Tuning a minibinder against a bacterial ferredoxin

The target is a bacterial ferredoxin, one of a family of small iron-sulfur proteins that carry electrons. The binding site lies across helical and loop segments, where acidic side chains sit beside a hydrophobic patch of valine, proline, leucine and cysteine.

Target sequence: MAFVVTDNCIKCKYTDCVEVCPVDCFHEGPNFLAIDPDECIDCTLCEPECPAKAIYPEDDVPAGQEAFVALNAELAKGWPVLTERKDAPADAAEWDGKPGKLPLLQR

The 66-residue starting binder: QLLNEEEMDEEEMEYMVEEFSKLDPEIGASIEIYFEAMRKARGDKERYRRIFRKMMRVIERFLARQ

This is the structural model for those sequences.
């Protein structure tokens, strides 16, 4: 079982989760983070760290967001690993909590 | 390539897990997760130190909440 980054991370990308991942399984895109499910060890450490509350166990993602399970796996393969936290985008707080951000995802 | 001189030995790791588990079993479990990752990173100095820093940050946050 793995954890999954979901919709609210889009355009927020706070990266606090990166600071606690012991296996560095977070991969960085332009406005989103993806967890590589093959690297994730299901340790749960990242979930409480996300200010956007966007990280869930893959069997507990919010209703309507099940597509993020496959999307994390796909994007992580193409995106570079992020090992240390970095500043969120300047407008992250503006986007935090807005629903349905998948069309805004930058690949 | 060098640098095993600063690595924690198994007795130090066990002591830390034991002491923190007395405070909170969840923090003890978290520390053990980091130690397992550190064991796998032996010989990779930068990765070992990065995992150690991540562990210390988690411990510091725990202690700030007590």
């Amino acid at each position: 079982m793995a954890f999954v980054v979901t919709d609210n991370c889009i355009k927020c990308k706070y990266t606090d989760c990166v600071e606690v991942c012991p296996v560095d399984c977070f991969h960085e895109g332009p406005n989103f983070l993806a967890i590589d499910p093959d690297e994730c060890i299901d340790c749960t450490l990242c979930e409480p760290e996300c200010p956007a509350k966007a990280i869930y166990p893959e069997d507990d993602v919010p209703a309507g967001q099940e597509a993020f399970v496959a999307l994390n796996a796909e994007l992580a393969k193409g995106w570079p690993v992020l090992t240390e936290r970095k500043d969120a985008p300047a407008d992250a707080a503006e986007w935090d909590g807005k629903p349905g951000k998948l069309p805004l995802l930058q690949r | 390539q060098l640098l095993n001189e600063e690595e924690m030995d198994e007795e130090e790791m066990e002591y830390m897990v034991e002491e923190f588990s007395k405070l909170d079993p969840e923090i003890g479990a978290s520390i053990e997760i980091y130690f397992e990752a550190m064991r796998k990173a032996r010989g990779d100095k930068e990765r070992y130190r990065r995992i150690f820093r991540k562990m210390m940050r988690v411990i510091e946050r725990f202690l700030a909440r007590q």

All structures and binding effects described here are computed, and none has been measured.

The starting binder meets the site with two helices. From helix 2, I33 rests against the target's C43, while Y34 covers the target's P22 and L45 and hydrogen bonds to the backbone of V20. From helix 3, R50 and K54 form salt bridges with the target's D24, R57 with its E19, and R61 with its E49. K54 also hydrogen bonds to the target backbone at V18 and C21. Each trial makes its swaps in the current lead, the best binder so far, and is compared with it.

Trial 1. Q: What do R47L and K54R, both in helix 3, do to the starting design? A: They bring a large predicted loss, and the lead stands. The variant has no reliable pose, so only its old contacts can guide us. Binder R47 merely grazes the target's V23, whereas K54 ties together the target's V18, E19, C21 and D24. Arginine keeps the charge, but its broad, flat tip may not fit where lysine's compact amino group does.

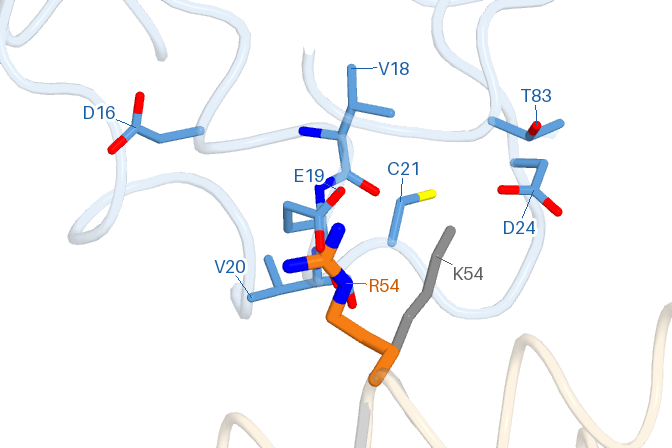
K54R, laid onto the earlier design's pose near target V18, E19, C21 and D24, with the old side chain in gray, the new one in orange and target residues in blue. These views use one predicted model apiece and draw its polar contacts as dashes; a bond that most other predictions lack is treated as absent in the text.

Trial 2. Q: How does the binder fare with I51L and R61E in helix 3? A: It ranks worse and is set aside, with no trustworthy placement on the target. Binder I51 has only a faint contact with the target's P22, but R61 pairs with the target's E49. Glutamate would turn that attraction into repulsion, a plausible cause, though the two swaps are not separated.

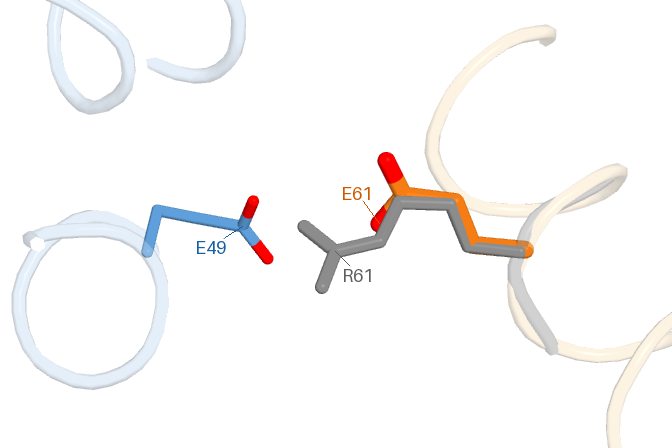
R61E shown with target E49.

Trial 3. Q: What follows from A37K in helix 2 with R50Y and V58L in helix 3? A: Predicted binding is sharply reduced, so the lead is unchanged. No dependable pose emerges. Tyrosine cannot reproduce binder R50's salt bridge to the target's D24. Binder A37 and V58 only skim the target's P22 and V20, and longer side chains might crowd those spots. Any of the three could contribute.

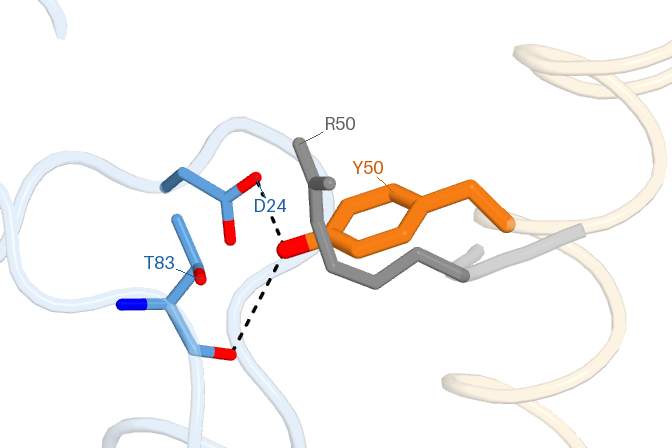
R50Y shown with target D24 and T83.

Trial 4. Q: What if S30E in helix 2 is paired with K54Y in helix 3? A: The pair is expected to hurt badly and is dropped. Its placement is uncertain. Binder S30 only brushes the target's L45, so little is given up there. At binder position 54, a bulky neutral ring replaces a charged group that serves both the target's D24 and its backbone, making K54Y the likelier culprit.

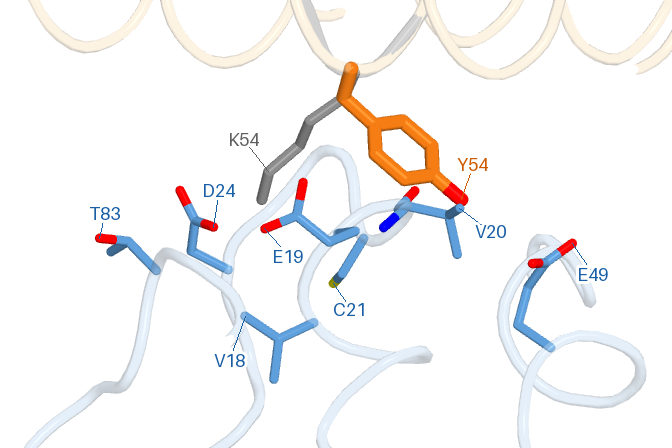
K54Y, laid onto the earlier design's pose near target V18, E19, C21 and D24.

Trial 5. Q: What comes of S30A and Y34F in helix 2 with R47E in helix 3? A: Predicted binding is essentially unchanged, and the starting design stays the lead. Binder F34 loses the hydrogen bond to the target's V20 but still covers P22 and L45. Binder A30 now packs against that same L45, while E47 puts a negative charge near the target's D24. Gains and losses may cancel, but the ring at position 34 appears able to work without its hydroxyl.

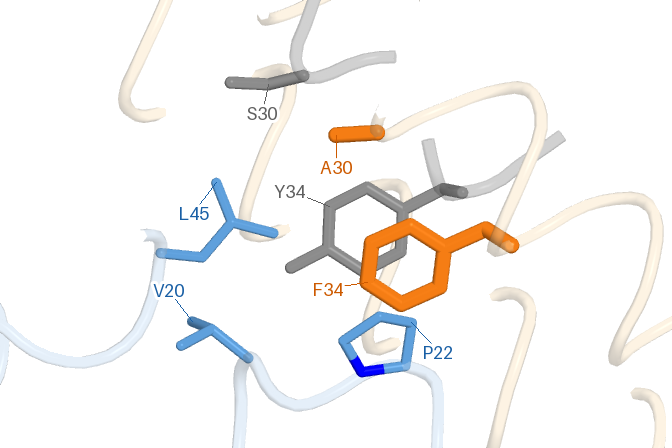
Y34F and S30A shown with target V20, P22 and L45.

Trial 6. Q: How do R53Q and K54L, neighbors in helix 3, affect the design? A: It ranks far worse, and neither swap is kept. The variant cannot be placed with confidence. Binder R53 has just a glancing contact with the target's E84. Leucine at binder position 54 offers a hydrocarbon surface but can make neither lysine's salt bridge nor its hydrogen bonds, which probably matters more.

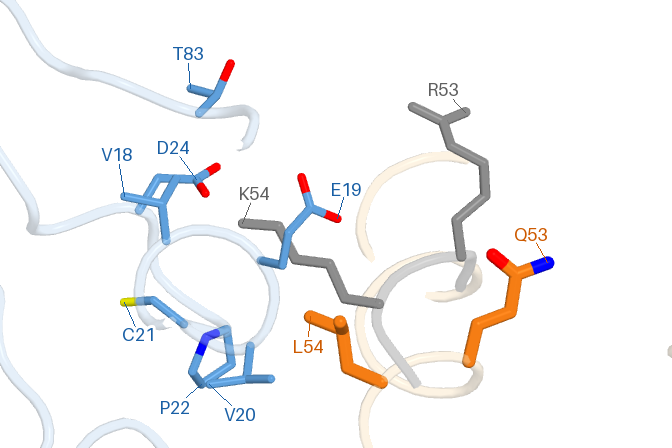
K54L and R53Q shown with target V18, E19, C21 and D24.

Trial 7. Q: What happens with D9S in a loop plus A37V and K40P in helix 2? A: The result is a predicted gain, and all three swaps enter the new lead. Binder A37 hardly reaches the target's P22, but valine's two extra methyl groups settle against both P22 and V23. Binder positions 9 and 40 make no lasting target contact before or after. Better hydrophobic packing is the visible explanation, although those two swaps could act through the binder's own shape.

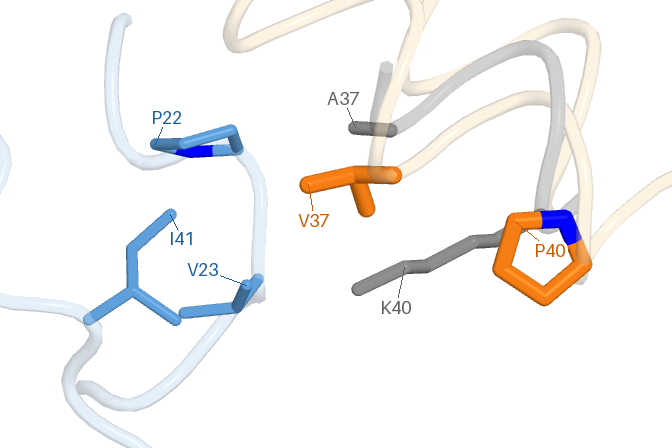
A37V and K40P shown with target P22, V23 and I41.

Trial 8. Q: What is the effect of two threonines in helix 2, S30T and Y34T? A: The predicted effect is strongly negative, and the current lead holds. There is no credible pose to inspect. Binder S30 contributes little contact, while Y34 spans the target's P22 and L45. Threonine has a hydroxyl but is probably too short to replace that ring, which phenylalanine preserved in trial 5.

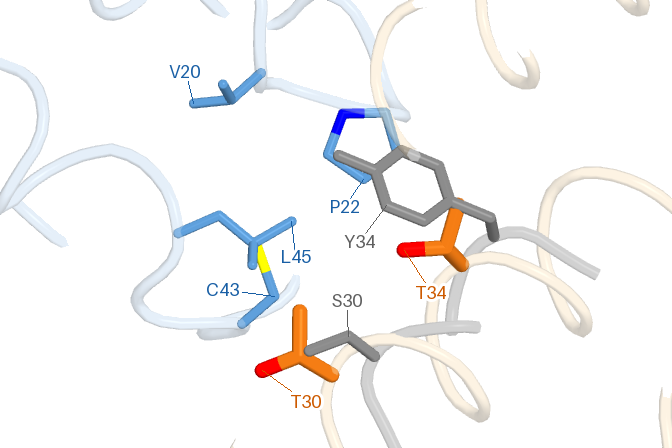
Y34T and S30T shown with target V20, P22 and L45.

Trial 9. Q: Where do I31V in helix 2 and R57V in helix 3 leave the binder? A: It ranks better and becomes the current lead, carrying both swaps. Binder position 31 has no steady contact with the target either way. R57 pairs with the target's E19 in the starting design, but by the trial 7 lead it only packs against it, and valine keeps that packing. A compact side chain seems sufficient here, though the contacts do not explain the gain itself.

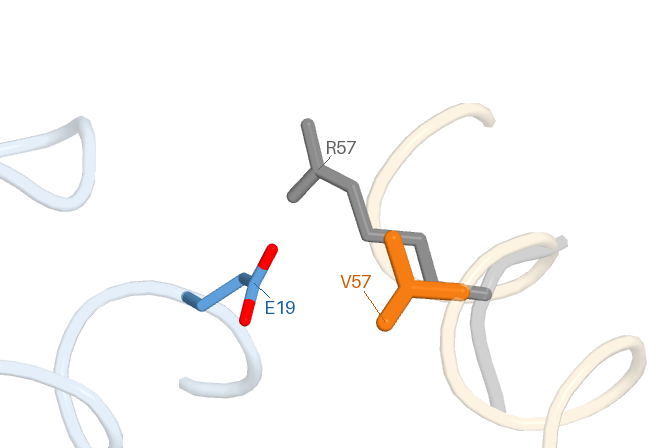
R57V shown with target E19.

Trial 10. Q: How does the lead respond to I51W and V57K in helix 3? A: A large predicted loss follows, so both are discarded. The variant lacks a reliable pose. Tryptophan may be too big for binder position 51, at the edge of the target's P22, and lysine removes binder V57's compact contact with the target's E19. This trial cannot divide the blame.

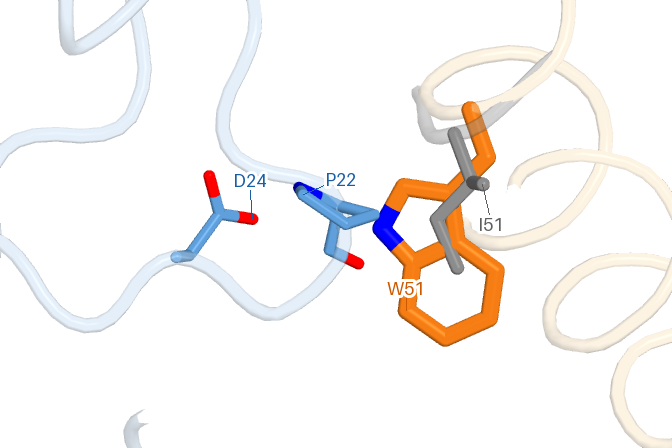
I51W shown with target P22 and D24.

Trial 11. Q: What about I51A together with V57K? A: Predicted binding is again greatly reduced, and the lead stays. Binder A51 skims the target's P22 just as isoleucine does. Binder K57 gains a salt bridge to the target's E19, but binder R61 loses the one it makes to E19 in the current lead. Added packing of binder I33 on target L45 and binder R50 on target D24 does not rescue the design. The two positive side chains may compete for one partner, or alanine may weaken the binder's own packing.

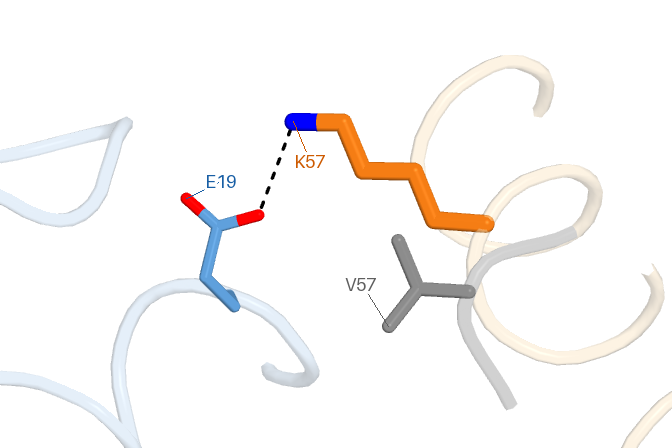
V57K shown with target E19.

Trial 12. Q: What do R50D and V57T in helix 3 bring? A: They are expected to hurt and are not adopted. Binder D50 sets a negative charge beside the target's D24, where arginine makes a salt bridge, and the contact with the target's T83 disappears. Binder T57 still packs against the target's E19. Elsewhere, binder R61 gains a hydrogen bond to the backbone of target D16, but binder V37 loses target V23, and binder K54 loses target V18 and E19. Repulsion may be nudging the interface out of position.

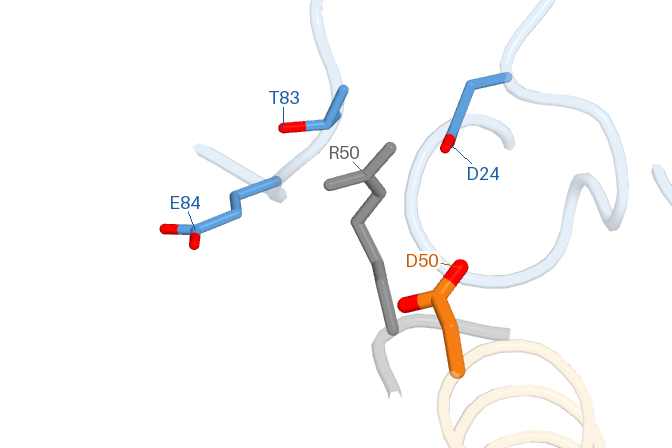
R50D shown with target D24, T83 and E84.

Trial 13. Q: What results from two tyrosines in helix 2, I33Y and V37Y? A: The design ranks much worse, leaving the lead in place. Binder Y33 keeps the contact with the target's C43, while Y37 retains the target's V23 and trades P22 for I41. The contacts alone hardly account for so large a drop. The rings may fit this surface less snugly than the smaller branched side chains.

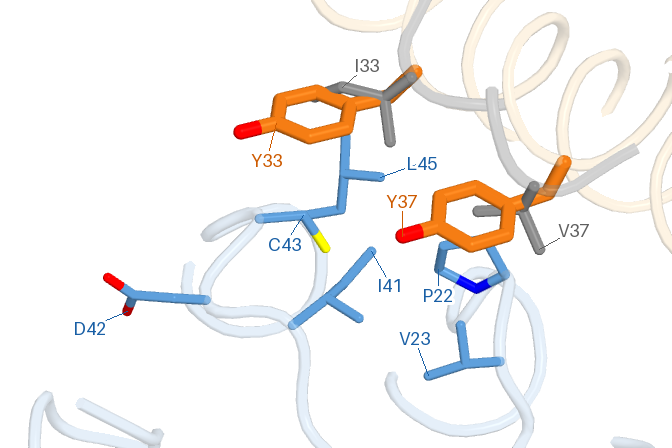
V37Y and I33Y shown with target P22, V23, I41 and C43.

Trial 14. Q: How do S30E in helix 2 and R61K in helix 3 work together? A: The predicted effect is positive, and both pass into the new lead. Binder E30 packs against the target's L45, presumably using the carbon stretch of its side chain, which outreaches serine. Binder K61 keeps the salt bridge to the target's E49 and gives up the one to E19. Neither swap can be credited alone, but S30E is evidently tolerable here, which strengthens the suspicion of K54Y in trial 4.

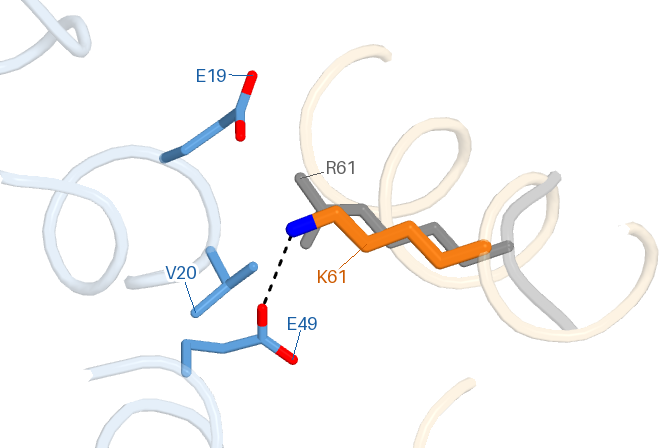
R61K shown with target E19, V20 and E49.

Trial 15. Q: What follows from I33V in helix 2 with I51K and V58I in helix 3? A: This is a predicted loss, and the lead is retained. Binder V33 leaves the target's C43 for P22. Binder K51 hydrogen bonds to the backbone of that P22, binder I58 adds the target's L45 to its V20 contact, and binder K61 packs against the target's E49. More contacts need not mean a better design: losing C43, or putting a charge at position 51, may outweigh them.

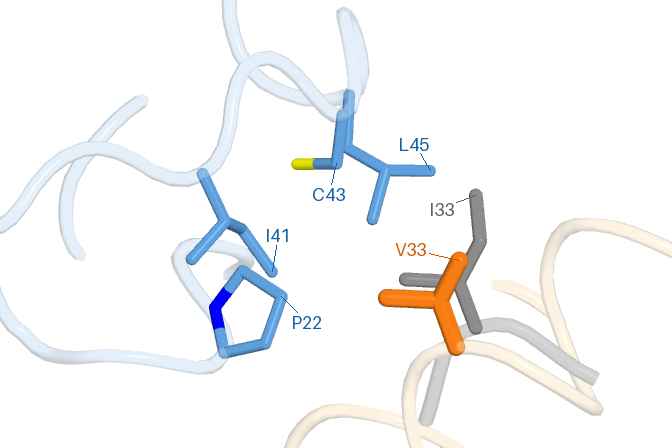
I33V shown with target P22, C43 and L45.

Trial 16. Q: What do E30Q and I33S in helix 2 do? A: They are expected to hurt considerably and are left out. Binder Q30 packs against the target's L45 as glutamate does, but S33 scarcely reaches the target's C43. Replacing a hydrophobic side chain with a small polar one probably leaves that patch poorly covered, although the lost charge at position 30 could also count.

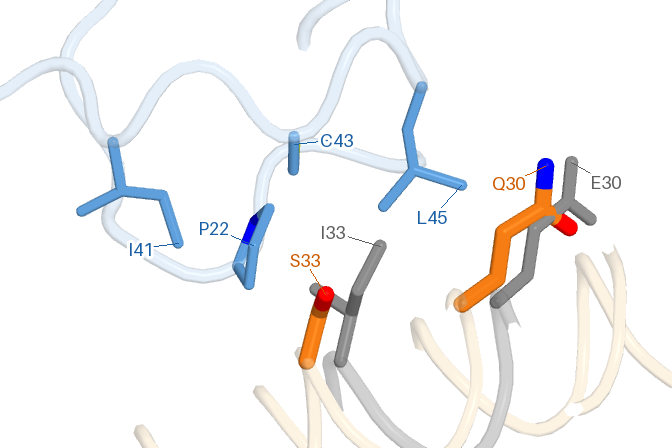
I33S and E30Q shown with target P22, C43 and L45.

Trial 17. Q: How does the binder fare with Y34V in helix 2 plus K54L and V58T in helix 3? A: It ranks far worse, so the lead remains. No convincing pose is found. The swaps remove binder Y34's ring from the target's P22 and L45, and make binder position 58 more polar beside the target's V20. They also remove binder K54's amino group, which in this lead bonds to the target's D24 and to the backbone of V18, C21 and T83. The loss probably has several sources.

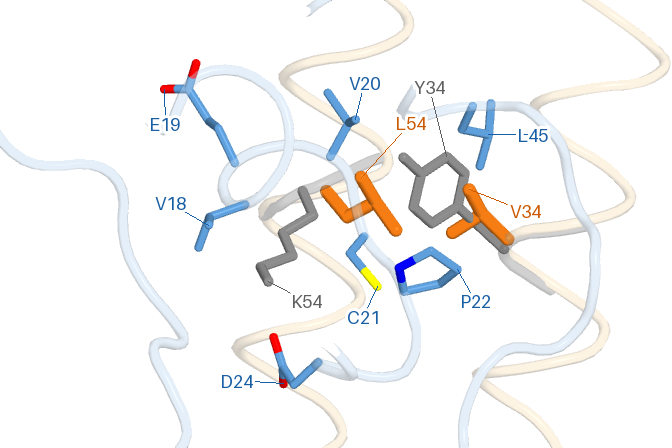
K54L and Y34V, laid onto the earlier design's pose near target V18, V20, C21, P22, D24 and L45.

The best design overall is the lead from trial 14, carrying D9S, S30E, I31V, A37V, K40P, R57V and R61K. It ranks far better than the start, and its interface is predicted with confidence.

Final sequence: QLLNEEEMSEEEMEYMVEEFSKLDPEIGAEVEIYFEVMRPARGDKERYRRIFRKMMVVIEKFLARQ

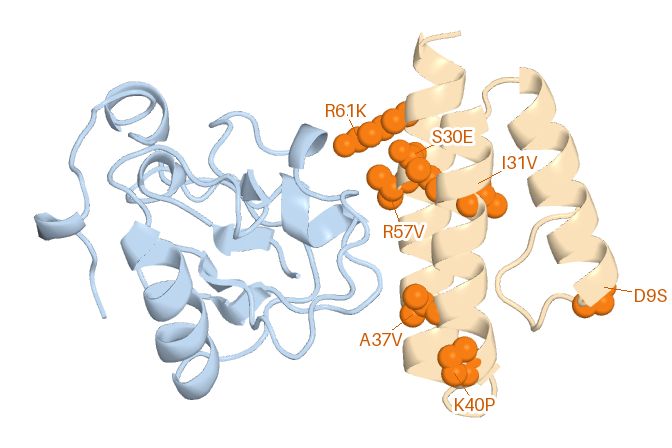
The whole final complex, with the target in pale blue, the binder in pale orange and side chains that differ from the start as orange spheres.

What does this target want from a binder? Because the swaps come in groups, preferences at single positions are inferences. On helix 2, the predictions favor hydrophobic cover of the right size: isoleucine at 33 against the target's C43, an aromatic ring at 34 over its P22 and L45, and valine at 37 against its P22 and V23. Glutamate at 30 adds packing on the target's L45.

On helix 3, they favor positive charges in specific places: arginine at 50 for the target's D24, lysine or arginine at 61 for its E49, and especially lysine at 54, which joins D24 to nearby target backbone. Valines suit 57 and 58, against the target's E19 and V20.

The predictions argue against replacing binder K54, even with arginine, and against acids at 50 or 61, short side chains at 34, tyrosines at 33 and 37 together, or shrinking I33. Every variant that replaces binder I51 also ranks worse, despite its slight target contact, and so do both with lysine at 57, even when that lysine forms a salt bridge.